# Nanobody mutants against a TIGR02450 family Trp-rich protein

The target is a TIGR02450 family Trp-rich protein from Pseudomonadaceae, possibly one domain of it.

Target sequence: MKQRQINPHKLLLSKWTAVQPRERQKHFIVTRVHTPEVETDPISQIDLQAVLTRRTWTLDWHELQDAECWLQGWQ

Starting nanobody, numbered sequentially: EVQLVESGGGLVQPGGSLRLSCAASGFTSSSGAISWVRQAPGKGLEWIGRIYFGGYTLYNPSLKSLVTISRDNSKNTLYLQMNSLRAEDTATYYCAKARGPVLTLKGSVGELDYWGQGTTVTVSS

A model of the two together, with the target as the first chain:
Amino acid sequence: MKQRQINPHKLLLSKWTAVQPRERQKHFIVTRVHTPEVETDPISQIDLQAVLTRRTWTLDWHELQDAECWLQGWQ
Amino acid sequence: EVQLVESGGGLVQPGGSLRLSCAASGFTSSSGAISWVRQAPGKGLEWIGRIYFGGYTLYNPSLKSLVTISRDNSKNTLYLQMNSLRAEDTATYYCAKARGPVLTLKGSVGELDYWGQGTTVTVSS
């Protein structure tokens, strides 16, 4: 099975569901795609916000490729 | 069921190199990211890095120059190459995988749900 295809330039405002929610944080939205410090470097970091709590994490967007952990859309 | 089995540990002299293996099975998703973690005697868990199915790797910055993580998807096996080993690299080395979201980049081993039994590396002259 192929890995989920993600274009990080199109991640802003995308919606995601945690497969096994922690602290009742199930639905998330990407609120920021960080510009790398060296602009020629690939995009790595994004801000992912839990909808219910509005708590925000900065993480590597490659985490969203793991379909065991993340579903695309609010499901 | 997810199974992770580490191998390749042993006694090595300072300055030496060692490659550890992690045989992985039991997940059907091509997106399975797997982490390497170590625990020195009497110390807490230290996250080494994470590798994604496509080969992208993320490293603990303090260890980045000392280790290389790779995978061979045809064998469902991950590797940890360690070079220029020192006594402080003595530890039990684990591979581990999360079932749920991983929202921290490093140091949060509490998000890892499936663990191997570990393989012990001893660096001593």

All structures and effects are computed predictions, not experimental measurements.

## 1. P101M and L103Q

Problem: Would swapping the starting nanobody for the P101M/L103Q mutant improve our hit?

Solution: No, the predicted change is lateral. In CDR3, P101 contacts target A18 and W70, and L103 lies against target F28, W57 and W70. Their replacements only graze the target, so the contacts leave this tolerance unexplained. The parent sequence, our best so far, changes only when a mutant beats it.

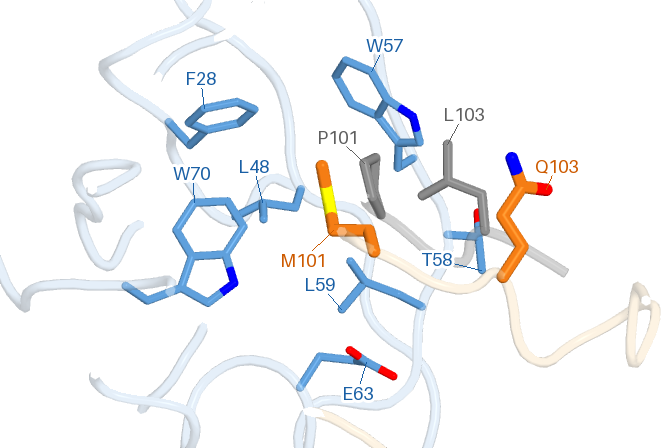
P101M and L103Q near target F28, W57 and W70, with old side chains (gray) overlaid on the new pose (orange) and target residues in blue. Throughout, dashed lines are the polar contacts of just the one model drawn; the discussion ignores those that don't recur across predictions.

## 2. G110D

Problem: What would you expect G110D to do to binding strength?

Solution: Probably nothing, the prediction says. CDR3's G110 only brushes target R22, and aspartate finds no lasting partner.

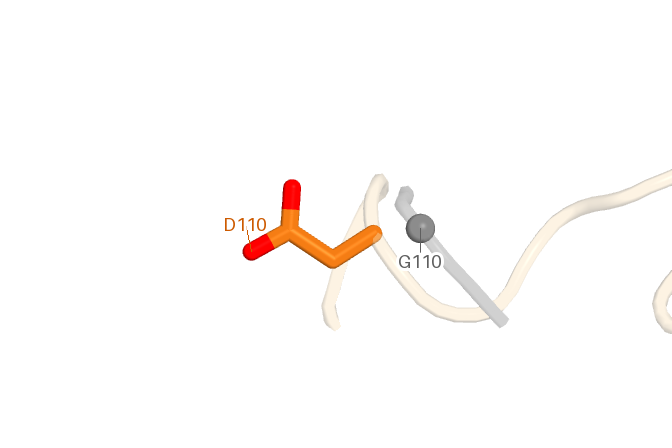
G110D, with no target residue close enough to draw.

## 3. G54K and Y56L

Problem: Is G54K with Y56L harmful or helpful?

Solution: Harmful, as modelled. In CDR2, Y56 hydrogen-bonds to target D60 and rests against H62, while G54 skims target Q3. The mutant cannot be placed reliably. Losing tyrosine's ring and hydroxyl may be responsible, though the added lysine could contribute.

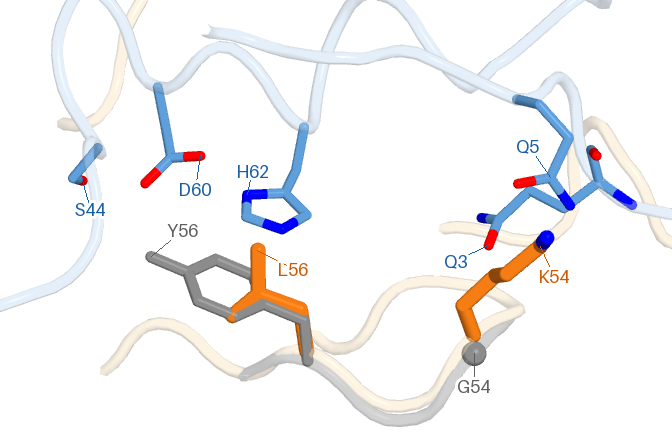
G54K and Y56L overlaid on the parent pose, near target Q3, D60 and H62.

## 4. G32H

Problem: Good or bad for binding: G32H?

Solution: Good, by prediction. Glycine in this CDR1 position hardly reaches target D66. Histidine hydrogen-bonds to it and leans on target E68, suggesting that this acidic patch welcomes a larger side chain able to donate hydrogen bonds. G32H joins the parent sequence.

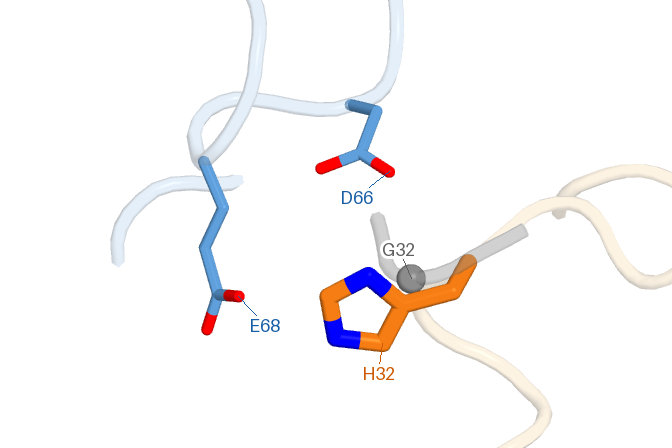
G32H beside target D66 and E68.

## 5. L105W and E111Y

Problem: Briefly: L105W plus E111Y, and binding?

Solution: No predicted effect. Both CDR3 residues begin with marginal contact. Tryptophan spreads over target S44, Q45, L59 and D60, and tyrosine meets target R22, yet the broader contact brings no evident advantage.

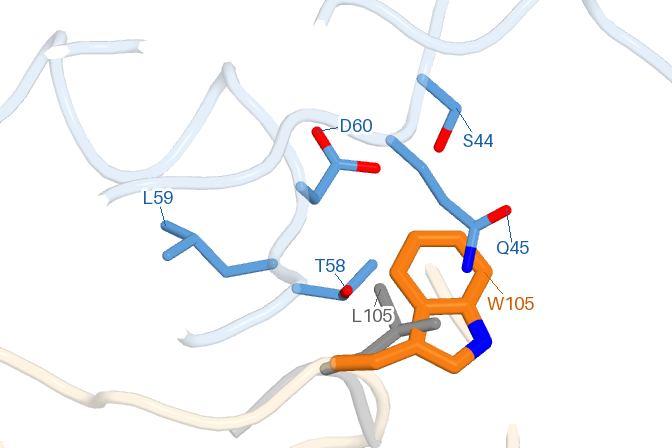
L105W among target S44, Q45, L59 and D60.

## 6. S31E and Y52H

Problem: Would S31E with Y52H hurt the binder's grip?

Solution: Yes, predicted binding weakens greatly, leaving no dependable pose. CDR2's Y52 lies against target H62 and hydrogen-bonds to E63, a reach the shorter histidine may lack. In CDR1, S31E could also bring unwelcome negative charge near target D66.

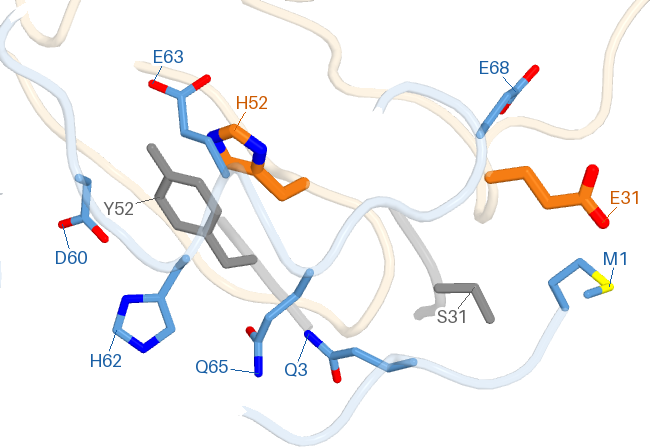
S31E and Y52H near target Q3, H62 and E63.

## 7. S31K and F53V

Problem: Would swapping the parent sequence for the S31K/F53V mutant improve our hit?

Solution: Yes, a predicted improvement. Where serine only skirts target Q3 and D66, lysine reaches target M1. In CDR2, valine keeps phenylalanine's contact with target Q3 and adds Q65, while binder H32 settles against target D66. Either the longer lysine or the compact valine may fit better, and both are carried forward.

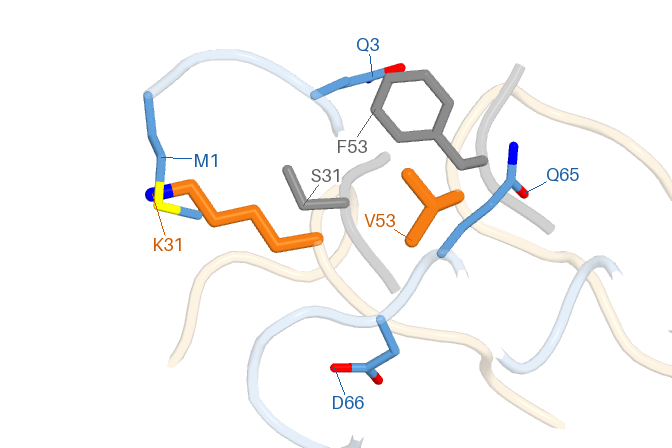
S31K and F53V with target M1, Q3, Q65 and D66.

## 8. Y56F and L105R

Problem: What would you expect Y56F with L105R to do to binding?

Solution: Probably weaken it, according to the prediction. Phenylalanine stays against target H62 but lacks the hydroxyl that bonds to D60. Arginine touches target T58 but gives up L105's backbone hydrogen bond there and its packing with target Q45 and L59. Either loss could matter.

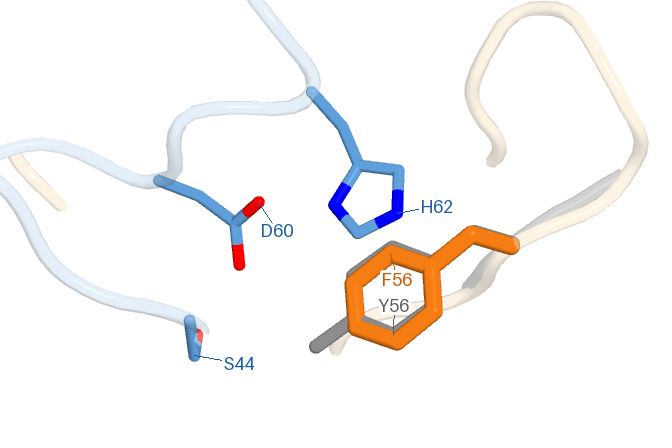
Y56F near target S44, D60 and H62.

## 9. T104S

Problem: Is T104S harmful or helpful?

Solution: Neither, as computed. CDR3's T104 only grazes target W57 and T58, and serine makes no persistent contact, so the methyl group seems dispensable.

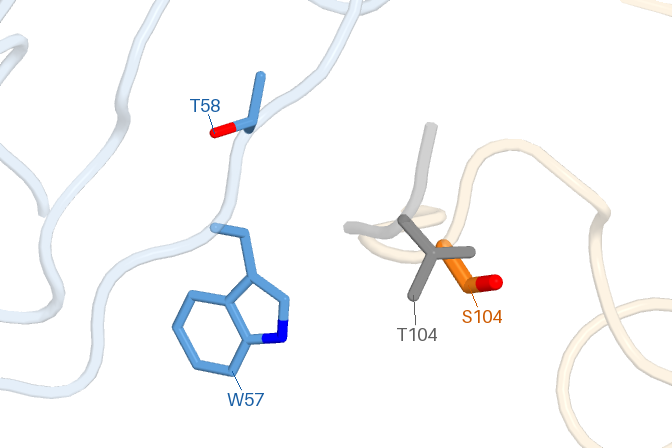
T104S beside target W57 and T58.

## 10. L58I and L105V

Problem: Good or bad for binding: L58I with L105V?

Solution: Neither, by prediction. CDR2 position 58 stays at the fringe of target D60. The shorter V105 loses leucine's contacts with target Q45, T58 and L59, suggesting that these contribute little.

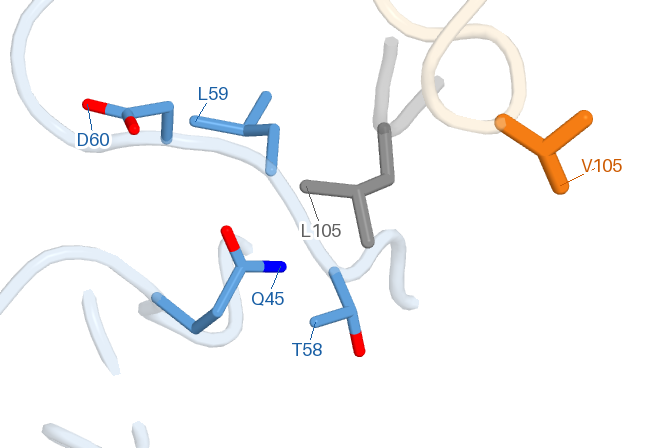
L105V near target Q45, T58, L59 and D60.

## 11. H32A and D113G

Problem: Briefly: H32A plus D113G, and binding?

Solution: The pair impairs predicted binding. Alanine loses histidine's hydrogen bond to target D66 and contact with E68, plausibly undoing the benefit of G32H. In CDR3, D113G also removes a salt bridge to target R22, so the cost may be shared.

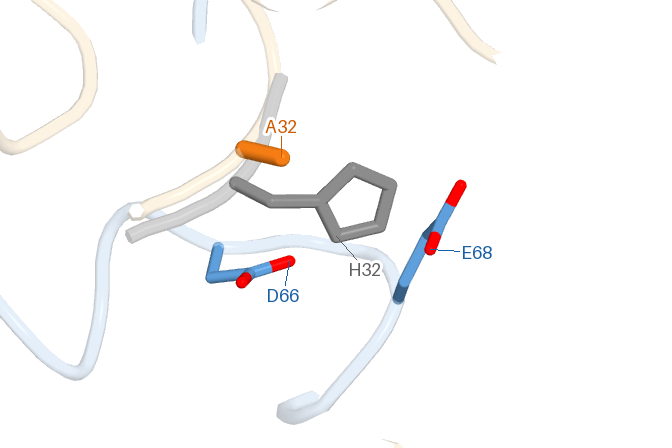
H32A beside target D66 and E68.

## 12. R50T and G100E

Problem: Would R50T with G100E hurt the binder's grip?

Solution: Yes, modelled binding is far weaker, and the mutant's placement is uncertain. Threonine cannot replace the salt bridge from CDR2's R50 to target E63. CDR3's G100 sits near target R22 and C69, where glutamate may not fit.

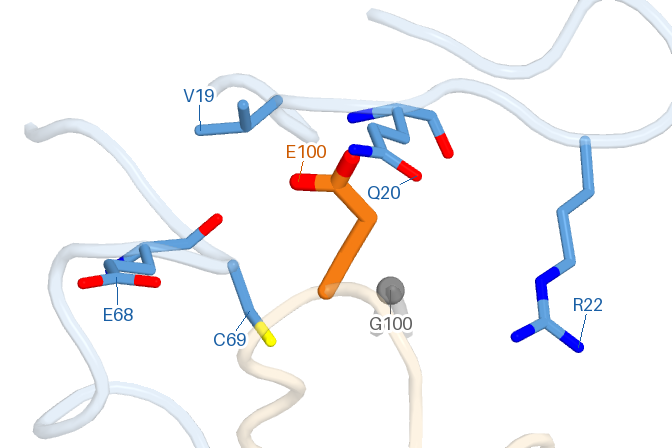
G100E overlaid on the parent pose, near target R22, E68 and C69.

## 13. Y56H and D113L

Problem: Would switching to the Y56H/D113L mutant improve our hit?

Solution: No, a predicted setback. Like phenylalanine, histidine retains target H62 but loses the hydrogen bond to D60. Leucine meanwhile forfeits D113's salt bridge to target R22. Either missing polar interaction could explain the decline.

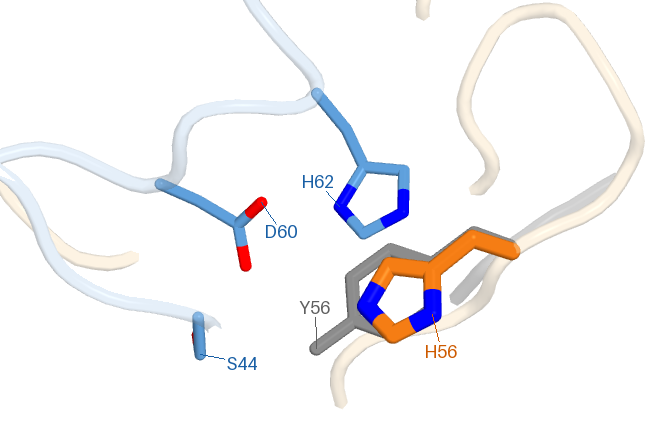
Y56H near target S44, D60 and H62.

## 14. K31R and L105V

Problem: What, if anything, should K31R with L105V do to binding?

Solution: Probably nothing, as modelled. Arginine preserves lysine's charge and its contact with target M1. Valine again loosens contact with target T58 and L59 at no apparent cost.

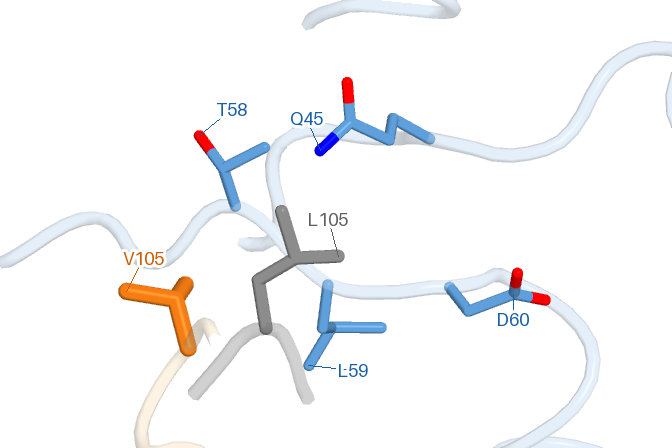
L105V with target Q45, T58, L59 and D60.

## 15. H32K and L103W

Problem: Is H32K with L103W harmful or helpful?

Solution: Neither, the prediction suggests. Lysine replaces histidine's hydrogen bond with salt bridges to target D66 and E68. Tryptophan keeps leucine's aromatic neighbours and adds target L48. Losses elsewhere, including binder Y56's hydrogen bond to target D60, may offset these gains.

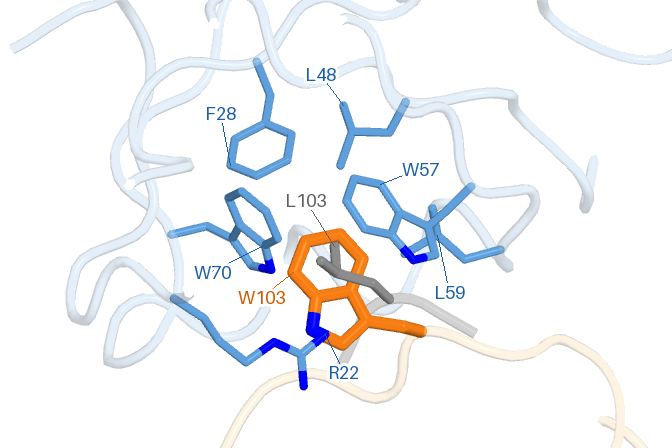
L103W among target F28, L48, W57 and W70.

## 16. R50K and Y52T

Problem: Good or bad for binding: R50K with Y52T?

Solution: Very bad, by prediction, with no trustworthy pose. Both original residues engage target E63. Keeping a positive charge at position 50 is insufficient here, perhaps because lysine lacks arginine's geometry or because threonine cannot span tyrosine's reach.

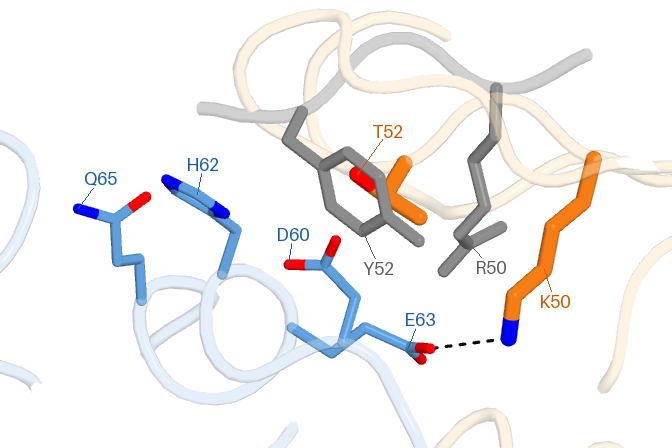
R50K and Y52T near target H62 and E63.

## 17. Y52H and P101E

Problem: Briefly: Y52H plus P101E, and binding?

Solution: The pair severely impairs predicted binding, and no clear pose emerges. Y52H again removes the tyrosine facing target H62 and E63. P101 rests on target A18, C69 and W70, a largely nonpolar surface that may tolerate methionine, as in mutant 1, better than charged glutamate.

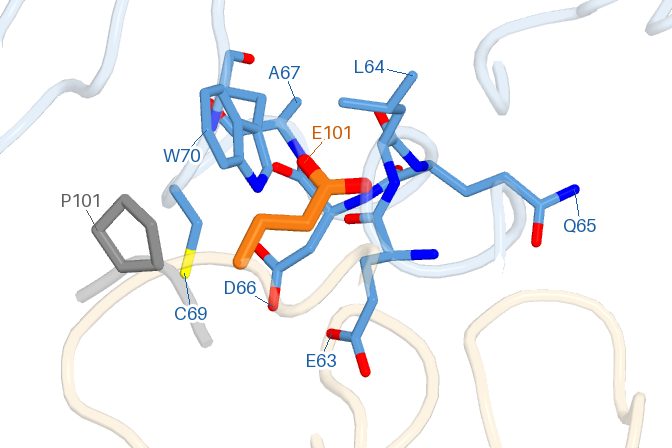
P101E overlaid on the parent pose, near target E63, C69 and W70.

## 18. K106Y and E111Y

Problem: Would K106Y with E111Y hurt the binder's grip?

Solution: No, it improves predicted binding. In CDR3, Y106 just brushes target Q45, where lysine has no stable contact. Y111 turns glutamate's glancing contact with target R22 into packing and a backbone hydrogen bond; aromatic rings often suit arginine's flat, charged end. Elsewhere, binder A33 gains a backbone hydrogen bond to target D66, and binder K97 a salt bridge to target E68.

Since E111Y brings no gain alongside L105W, it cannot take sole credit. K106Y and E111Y both enter the parent sequence.

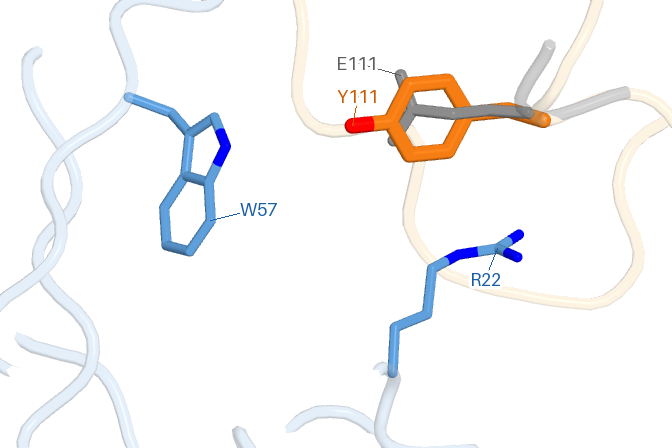
E111Y beside target R22 and W57.

## 19. Y56S and A98W

Problem: Would swapping the parent sequence for the Y56S/A98W mutant improve our hit?

Solution: No, a large predicted setback, without a reliable pose. Serine is probably too short to reproduce Y56's hydrogen bonds to target S44 and D60 or its packing against H62. In CDR3, bulky W98 may also crowd target R22 and E68, which alanine scarcely touches.

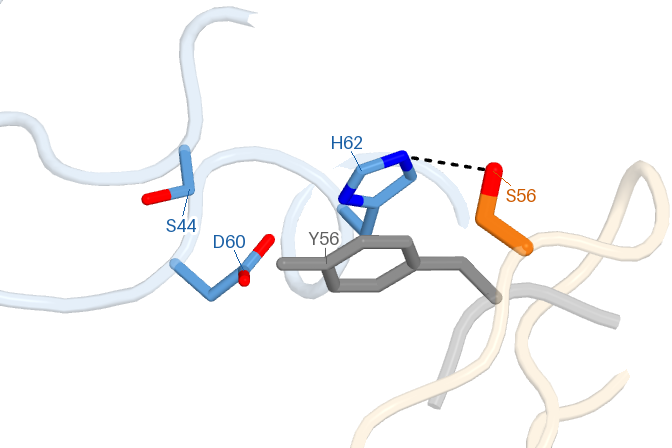
Y56S near target S44, D60 and H62.

## What this target wants

The best design overall is mutant 18, carrying S31K, G32H, F53V, K106Y and E111Y. It ranks far above the start, with moderate confidence in its predicted interface.

Final sequence: EVQLVESGGGLVQPGGSLRLSCAASGFTSSKHAISWVRQAPGKGLEWIGRIYVGGYTLYNPSLKSLVTISRDNSKNTLYLQMNSLRAEDTATYYCAKARGPVLTLYGSVGYLDYWGQGTTVTVSS

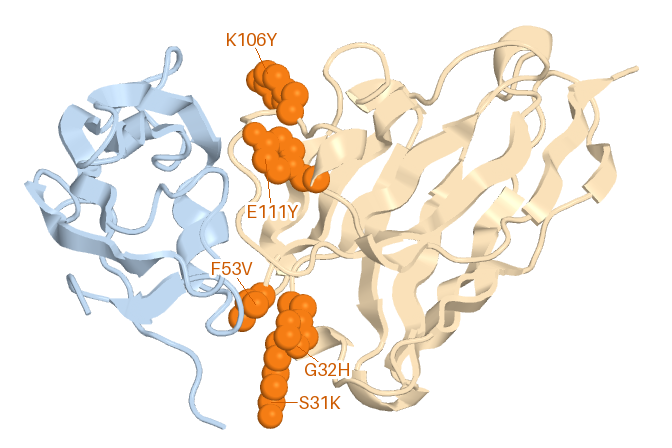
The final complex, with the target pale blue, the binder pale orange and side chains that differ from the start as orange spheres.

The predictions favor a CDR2 that keeps R50 and Y52 against target E63, and Y56 against target D60 and H62. Arginine supplies a salt bridge, and each tyrosine combines a packing ring with a hydrogen bond. Every mutant altering one of these fares worse, although each also carries a second mutation.

In CDR1, they favor a hydrogen-bond donor at position 32 facing target D66 and E68, with histidine the best supported. K31 with V53, and Y106 with Y111, are favored as pairs.

In CDR3, nonpolar P101 and L103 cover the target's aromatic patch around W70, but positions 103 to 105 accept several substitutions, and extra bulk there shows no clear benefit. The predictions argue against shrinking H32 or replacing R50, Y52 or Y56. More tentatively, they discourage glutamate at 31, 100 or 101, tryptophan at 98, and the loss of D113.